A beta-strand minibinder against ribosomal protein uS8c

A tryptophan stood out on one strand of the site studied here, with an arginine, an isoleucine and a tyrosine following it. The target was the small ribosomal subunit protein uS8c from Gnetum parvifolium, and the binder had 80 residues. All structures and binding changes described here were computed, and none was observed in an experiment.

Target sequence: MDTITNLITSIKNAYMVKKQTVRVNATRINENFGRILLQEGFIRNIREHKDGQKFFLIFTLKYRKRGEKIITLKRISRPGWRIYSDFPKIPKVLGGMGIVILFTSQGIMTDREARKKKIGGELLCFVW

Starting binder: DDDDDLDENVVEVDEDGNTVVLKVKALEEGEDEPVDALMKIVSTVEYLDDGTQIITANVKIEDENGNVQTNPLIWERPPQ

Folding the sequences together gives this model.
Amino acid sequence: MDTITNLITSIKNAYMVKKQTVRVNATRINENFGRILLQEGFIRNIREHKDGQKFFLIFTLKYRKRGEKIITLKRISRPGWRIYSDFPKIPKVLGGMGIVILFTSQGIMTDREARKKKIGGELLCFVW
Amino acid sequence: DDDDDLDENVVEVDEDGNTVVLKVKALEEGEDEPVDALMKIVSTVEYLDDGTQIITANVKIEDENGNVQTNPLIWERPPQ
Repeated sequence: MDTITNLITSIKNAYMVKKQTVRVNATRINENFGRILLQEGFIRNIREHKDGQKFFLIFTLKYRKRGEKIITLKRISRPGWRIYSDFPKIPKVLGGMGIVILFTSQGIMTDREARKKKIGGELLCFVW
Repeated sequence: DDDDDLDENVVEVDEDGNTVVLKVKALEEGEDEPVDALMKIVSTVEYLDDGTQIITANVKIEDENGNVQTNPLIWERPPQ
């Protein structure tokens, strides 16, 4: 859980200073989270980078034409107060463009994937 | 993938679909067992004259022990 918080913070900070990329540790959690962002069109690319003995992931960030960020991330679960659901159904609260990312027994996935698999999990964050 | 029936985790939807209440579980740090909680999502969409959409949502989660989290979400979608 601290890993997800660090990941979200790293992405938010990178957007705040208008970086083109963000580097994070190459953990399975970070990779799966990044793959969701890529699949949903929130980032442009993911690549792996080795620096010494450690592996990192490099996310290439997307911006609007005027340099505005394309993504907003908001935590749901916090280390002190975790939120779980069986398979949440997120209504079209954001015009249908937003997603919820969950941590399930089968890995990190979107609310749509979790509903199709009829599995629940921890609600990690909103992304829109 | 049609939503003909309400999910058993959905407690309430208003006439316009702008308010959704979902049943969730909340686990406070140090506790062994989660408790029931409600996630209330209230959203609005405003259309400007040029076709811009202003989407706002407030997400409130409140558990049986009185713990509360509120997350405002604001998103602007330009025309086309």

In the starting model, binder strand 2 and the loop after it formed backbone hydrogen bonds with target G80, R82 and Y84. Binder strands 4 and 5 gathered around the tryptophan, target W81, while strands 3 to 5 covered a nonpolar patch including target V93, L94, M97, F126 and W128. Each candidate was made by swapping binder residues in the incumbent, the best design up to then, and was compared with it.

Candidate 1. L22Y+S43E outperformed the starting design in silico. On binder strand 2, L22 had rested against target I90, whereas tyrosine lay against P91 and hydrogen-bonded to the K92 backbone. On strand 3, the short S43 had only grazed target V93, but glutamate reached L94 and hydrogen-bonded to the backbone of L94 and G95. Both longer side chains plausibly helped by finding polar partners in this target loop, though their shares could not be separated. The pair was carried forward.

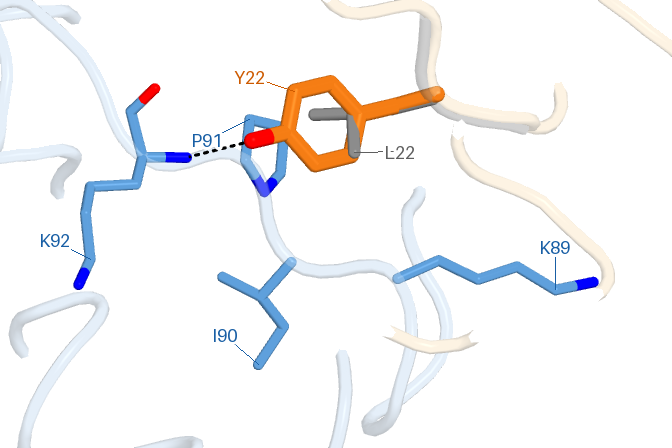
L22Y beside target K89, I90, P91 and K92, with the old side chain gray, the new one orange and target residues blue. Here and below, any dashes link polar atoms that lie close in one sampled model; some don't hold up in repeat predictions, and the text doesn't count them.

Candidate 2. V68F underperformed the incumbent in silico by a wide margin. The strand 5 valine had been at the fringe of target R78 and W81, and phenylalanine found no lasting partner. The binder shifted, and its I61 and D63 lost contact with target W81, including the D63 hydrogen bond. The bulky ring may have disturbed the fit around the tryptophan indirectly.

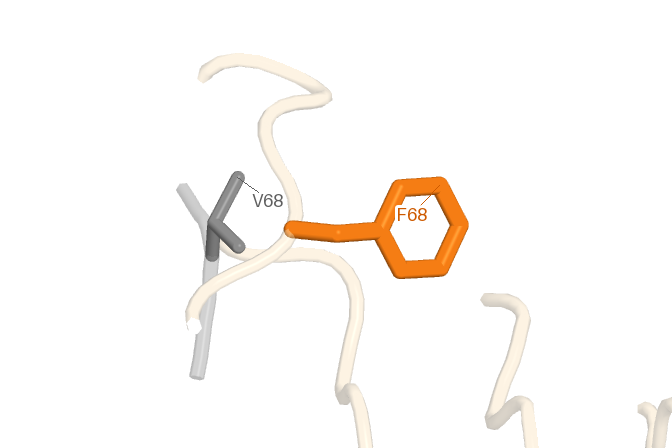
V68F, with the old binder laid onto the new pose and no target residue close enough to be drawn.

Candidate 3. I55V+Q69M also underperformed heavily in silico. Either residue at binder position 55, on strand 4, only skimmed target L94. On strand 5, methionine kept Q69's contact with target W81 but could not replace its hydrogen bond to the I76 backbone. Binder D63 lost its bond to W81 as well. These polar losses offered a likely explanation, although neither swap was tested alone.

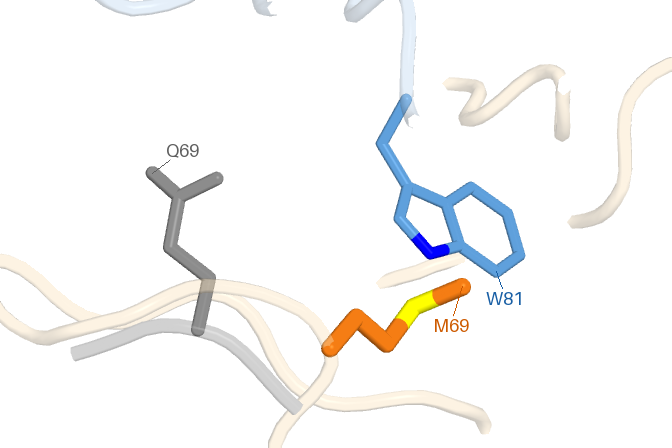
Q69M near target W81, with the old binder laid onto the new pose.

Candidate 4. With E28P+E43Q, the design underperformed in silico. Proline on binder strand 2 gained a firmer contact with target W81, while Q43 stayed against target L94 but lost the backbone hydrogen bonds to L94 and G95. A neutral amide may suit that loop less than a carboxylate does, but proline could also have strained its strand.

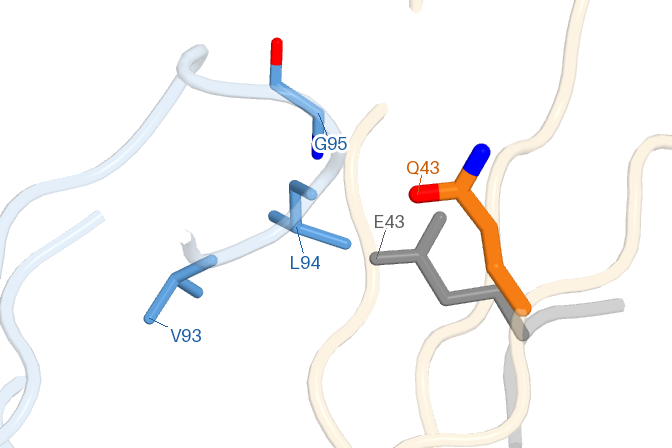
E43Q beside target V93, L94 and G95.

Candidate 5. V10W+L27Q matched the incumbent in silico and was not kept. Tryptophan on binder strand 1 touched target K89, just as valine had. Q27 gave up leucine's contact with target Y84 but retained the backbone pairing with R82, which may have mattered more than the side chain.

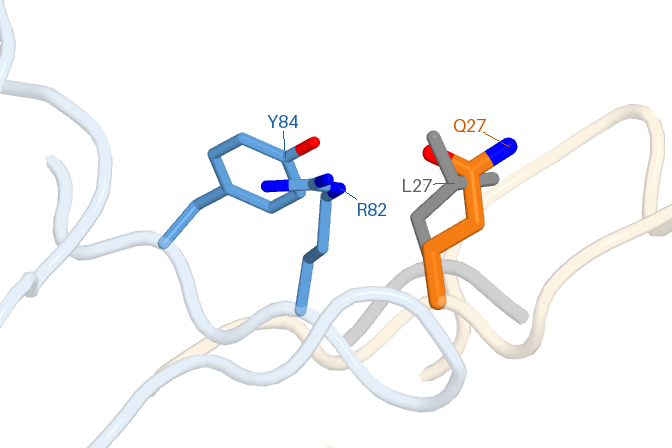
L27Q beside target R82 and Y84.

Candidate 6. E29Y made no appreciable difference in silico. In the loop after binder strand 2, both residues lay against target G80 and bonded to it backbone to backbone. That bond needs no particular side chain, and the ring added no new partner.

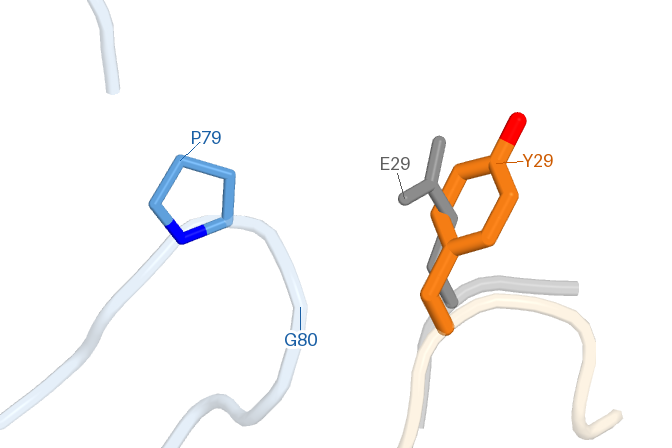
E29Y beside target P79 and G80.

Candidate 7. N71I came out level with the incumbent in silico. The strand 5 asparagine had touched target K74, and isoleucine extended this to I76 and F126. Binder A57 meanwhile lost target L94. The extra nonpolar contact brought no net predicted gain, so N71 stayed.

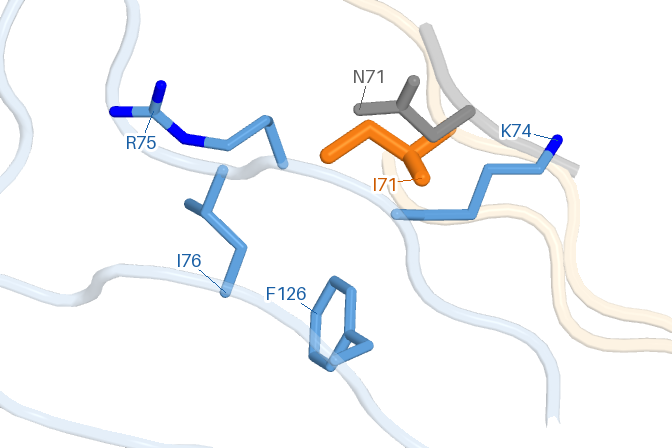
N71I among target K74, R75, I76 and F126.

Candidate 8. K25R neither outperformed nor underperformed in silico. This strand 2 position held target Y84 through a backbone hydrogen bond, and exchanging one long, positive side chain for another left that arrangement intact.

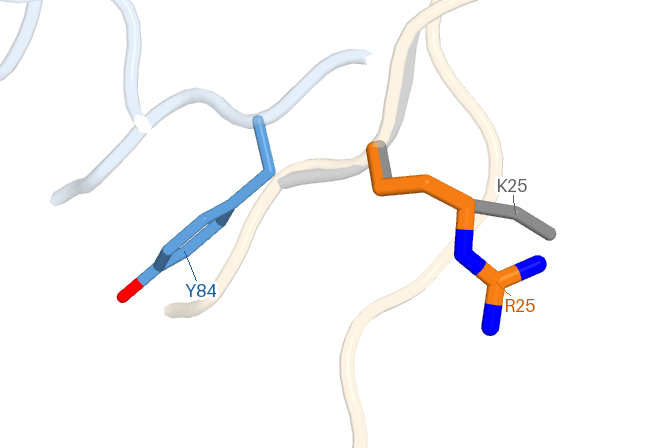
K25R beside target Y84.

Candidate 9. K25Y+E28W underperformed the incumbent in silico. Binder Y25 kept the backbone bond and added contact with target Y84 and D86, while W28 settled against target W81, which glutamate had hardly reached. The contacts did not explain the decline. As in candidate 4, binder E28 had been replaced, but again alongside another swap.

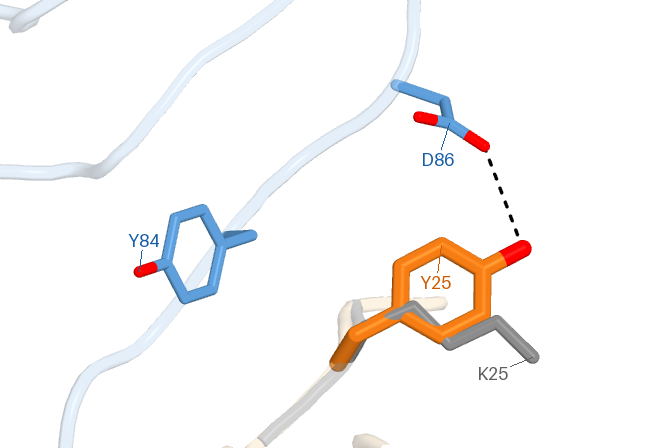
K25Y beside target Y84 and D86.

Candidate 10. For E43L+Q69S, the result in silico was underperformance. Binder L43 could not hydrogen-bond to the target L94 and G95 backbone through its side chain, and it fell out of regular contact. Binder S69 still touched target W81 but was apparently too short to bond to I76. Binder I74 also lost its backbone bond to target W128. Any of these losses could have contributed.

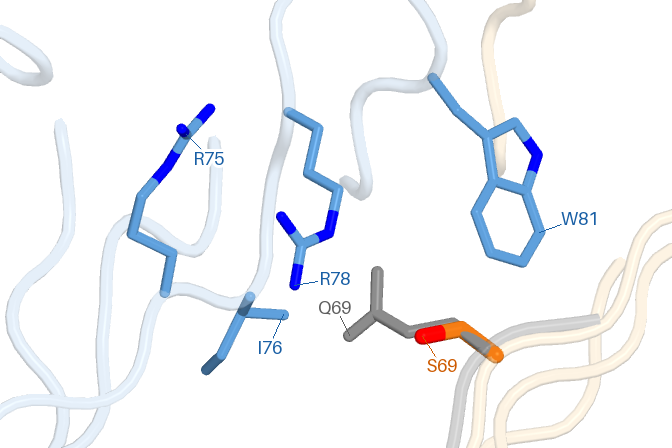
Q69S among target R75, I76, R78 and W81.

Candidate 11. A26R+D63S sharply underperformed in silico. Arginine on binder strand 2 added target I83 to alanine's contact with W81. On strand 4, however, serine lost both the contact and the hydrogen bond that D63 had made with W81. Binder N67 and Q69 also let go of that ring, and Q69 lost its bond to target I76. Crowding by arginine, removal of the aspartate, or both may have undone this cluster.

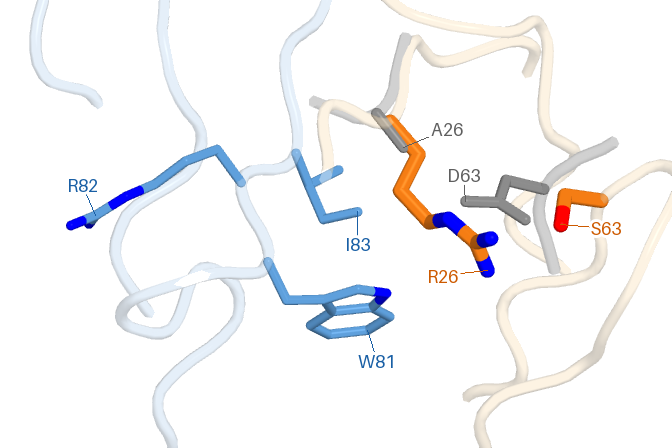
A26R and D63S around target W81, R82 and I83.

Candidate 12. Y22F+L27K tied with the incumbent in silico and was set aside. Binder F22 stayed against target P91 but, lacking a hydroxyl, dropped the bond to the K92 backbone. Binder K27 kept the pairing with target R82 and lost contact with Y84. The tyrosine's hydrogen bond thus appeared dispensable, at least in this combination.

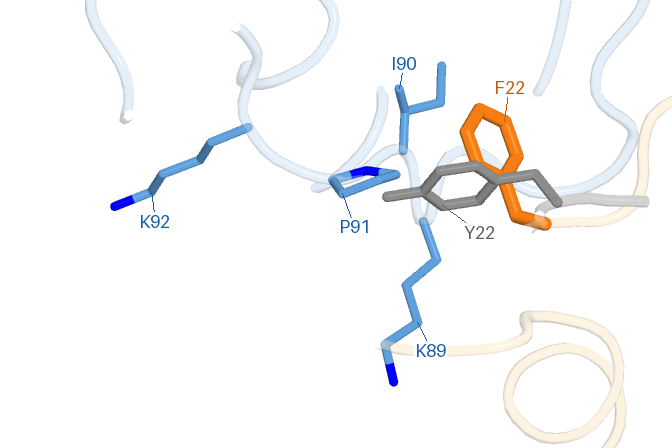
Y22F beside target K89, I90, P91 and K92.

Candidate 13. K25L+L27I underperformed drastically in silico. Both binder positions had supplied backbone bonds, to target Y84 and R82 respectively, and after the swaps the binder could not be placed reliably. With the new contacts unknown, neither the cause nor the responsible swap could be identified.

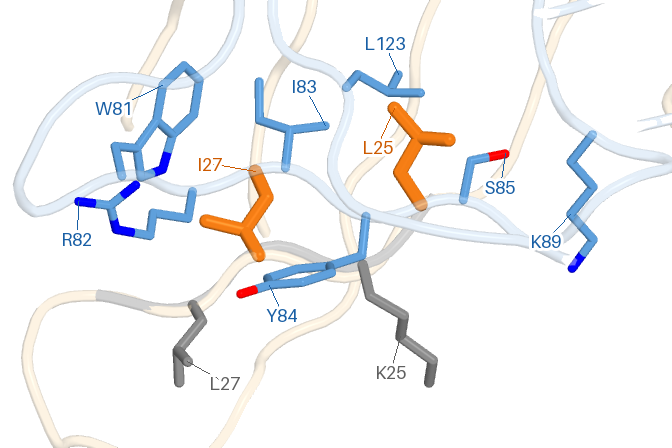
K25L and L27I with target W81, R82, I83, Y84, S85, K89 and L123.

Candidate 14. L27R+W75L outperformed in silico and became the incumbent. Binder R27 kept the backbone pairing with target R82 and replaced leucine's nonpolar contact with Y84 by a hydrogen bond, though that bond did not persist in later models. On strand 5, L75 touched target L94, M97 and W128 as tryptophan had, and binder I55 drew closer to L94. The smaller leucine may have fitted this patch more comfortably, but the gain belonged to the pair.

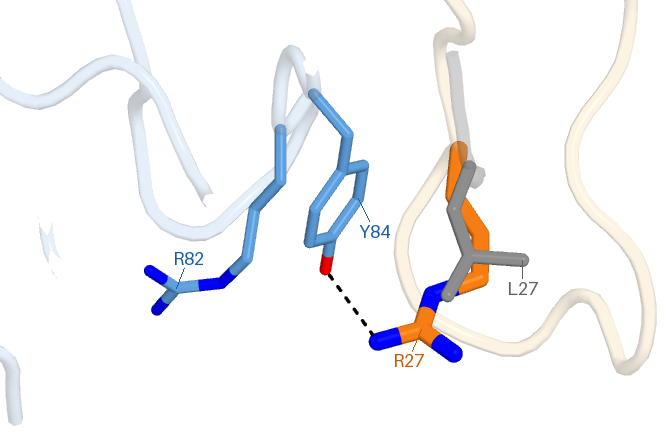
L27R beside target R82 and Y84.

Candidate 15. E43Y+Q69E underperformed the new incumbent in silico. Binder Y43 retained a hydrogen bond to the target L94 backbone but not to G95. Binder E69 formed a salt bridge with target R78 and stayed against W81, yet lost the bond to the I76 backbone. Binder I55 and A57 also left target L94. The new charge pair apparently did not make up for these losses.

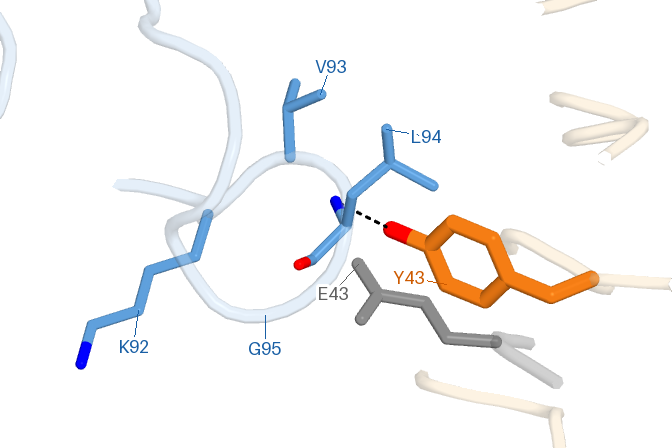
E43Y beside target K92, V93, L94 and G95.

Candidate 16. P72K outperformed the incumbent in silico and was retained. The strand 5 proline had only brushed target W128, and lysine was similarly peripheral to target K74 and W128, so direct contacts did not account for the gain. Removing proline restores a backbone NH and may have allowed a more regular strand.

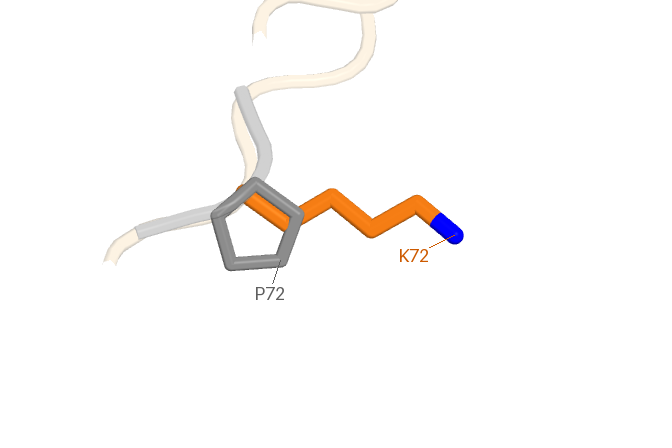
P72K, with no target residue close enough to be drawn.

Candidate 17. E29K+I74V left the outcome unchanged in silico. Binder K29 kept the backbone bond to target G80 despite the reversed charge, and binder V74 kept the one to target W128. Both positions seemed to work mainly through the main chain.

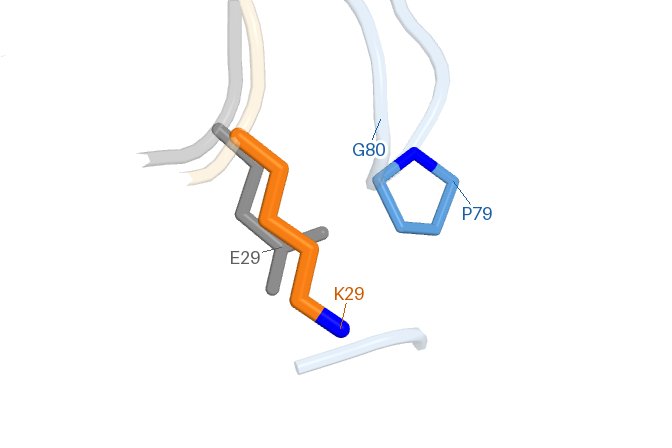
E29K beside target P79 and G80.

Candidate 18. R27W+R77M performed on a par with the incumbent in silico and was not adopted. Binder W27 preserved the pairing with target R82 and added contact with Y84. At binder position 77, on strand 5, methionine lay against target M97 as arginine had. Neither positive charge appeared essential.

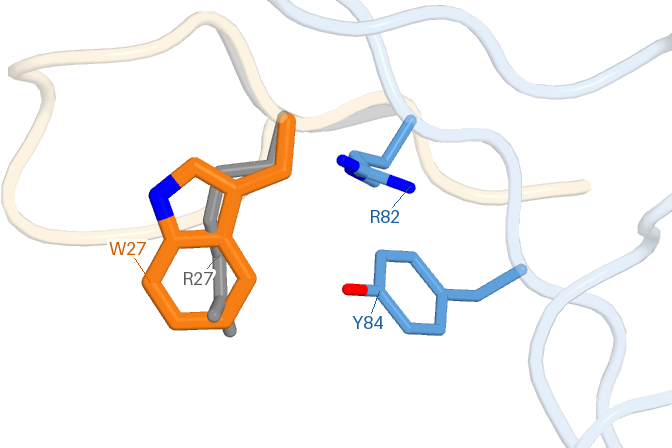
R27W beside target R82 and Y84.

The best design overall was candidate 16, carrying L22Y+L27R+S43E+P72K+W75L. It far outperformed the start in silico, and its interface was predicted with confidence.

Final binder: DDDDDLDENVVEVDEDGNTVVYKVKAREEGEDEPVDALMKIVETVEYLDDGTQIITANVKIEDENGNVQTNKLILERPPQ

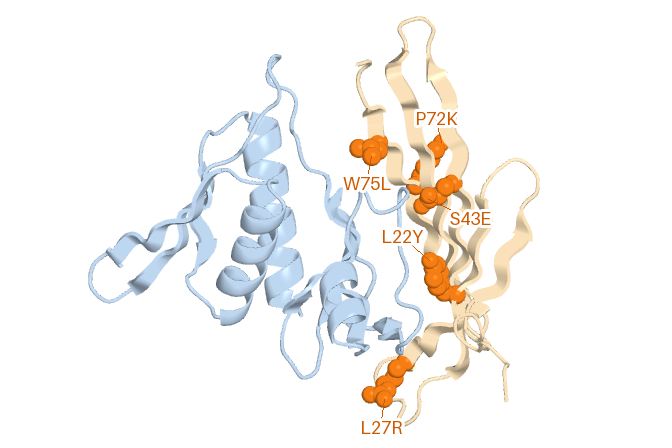
The whole final complex, with the target pale blue, the binder pale orange and side chains that differ from the start as orange spheres.

The predictions favored a binder that paired its backbone with the target, from binder positions 25, 27, 29 and 74 to target Y84, R82, G80 and W128. Side chains there were often interchangeable, although K25L+L27I marked a limit. Around target W81, they favored keeping a small A26, a nonpolar I61, the hydrogen-bonding D63, and Q69, whose amide reached the target I76 backbone.

Along the target loop from P91 to G95, the preferred binder had an aromatic ring at 22 and a glutamate at 43. Every replacement of E43 or Q69 came in a candidate with weaker predicted binding, though always with a second swap. The target patch of V93, L94, M97, F126 and W128 was covered by aliphatic binder residues, including I55, V59, L73 and L75, and lysine was preferred to proline at binder position 72. The predictions argued against phenylalanine at binder position 68, against loosening the cluster around target W81, and against adding bulk merely to gain contacts.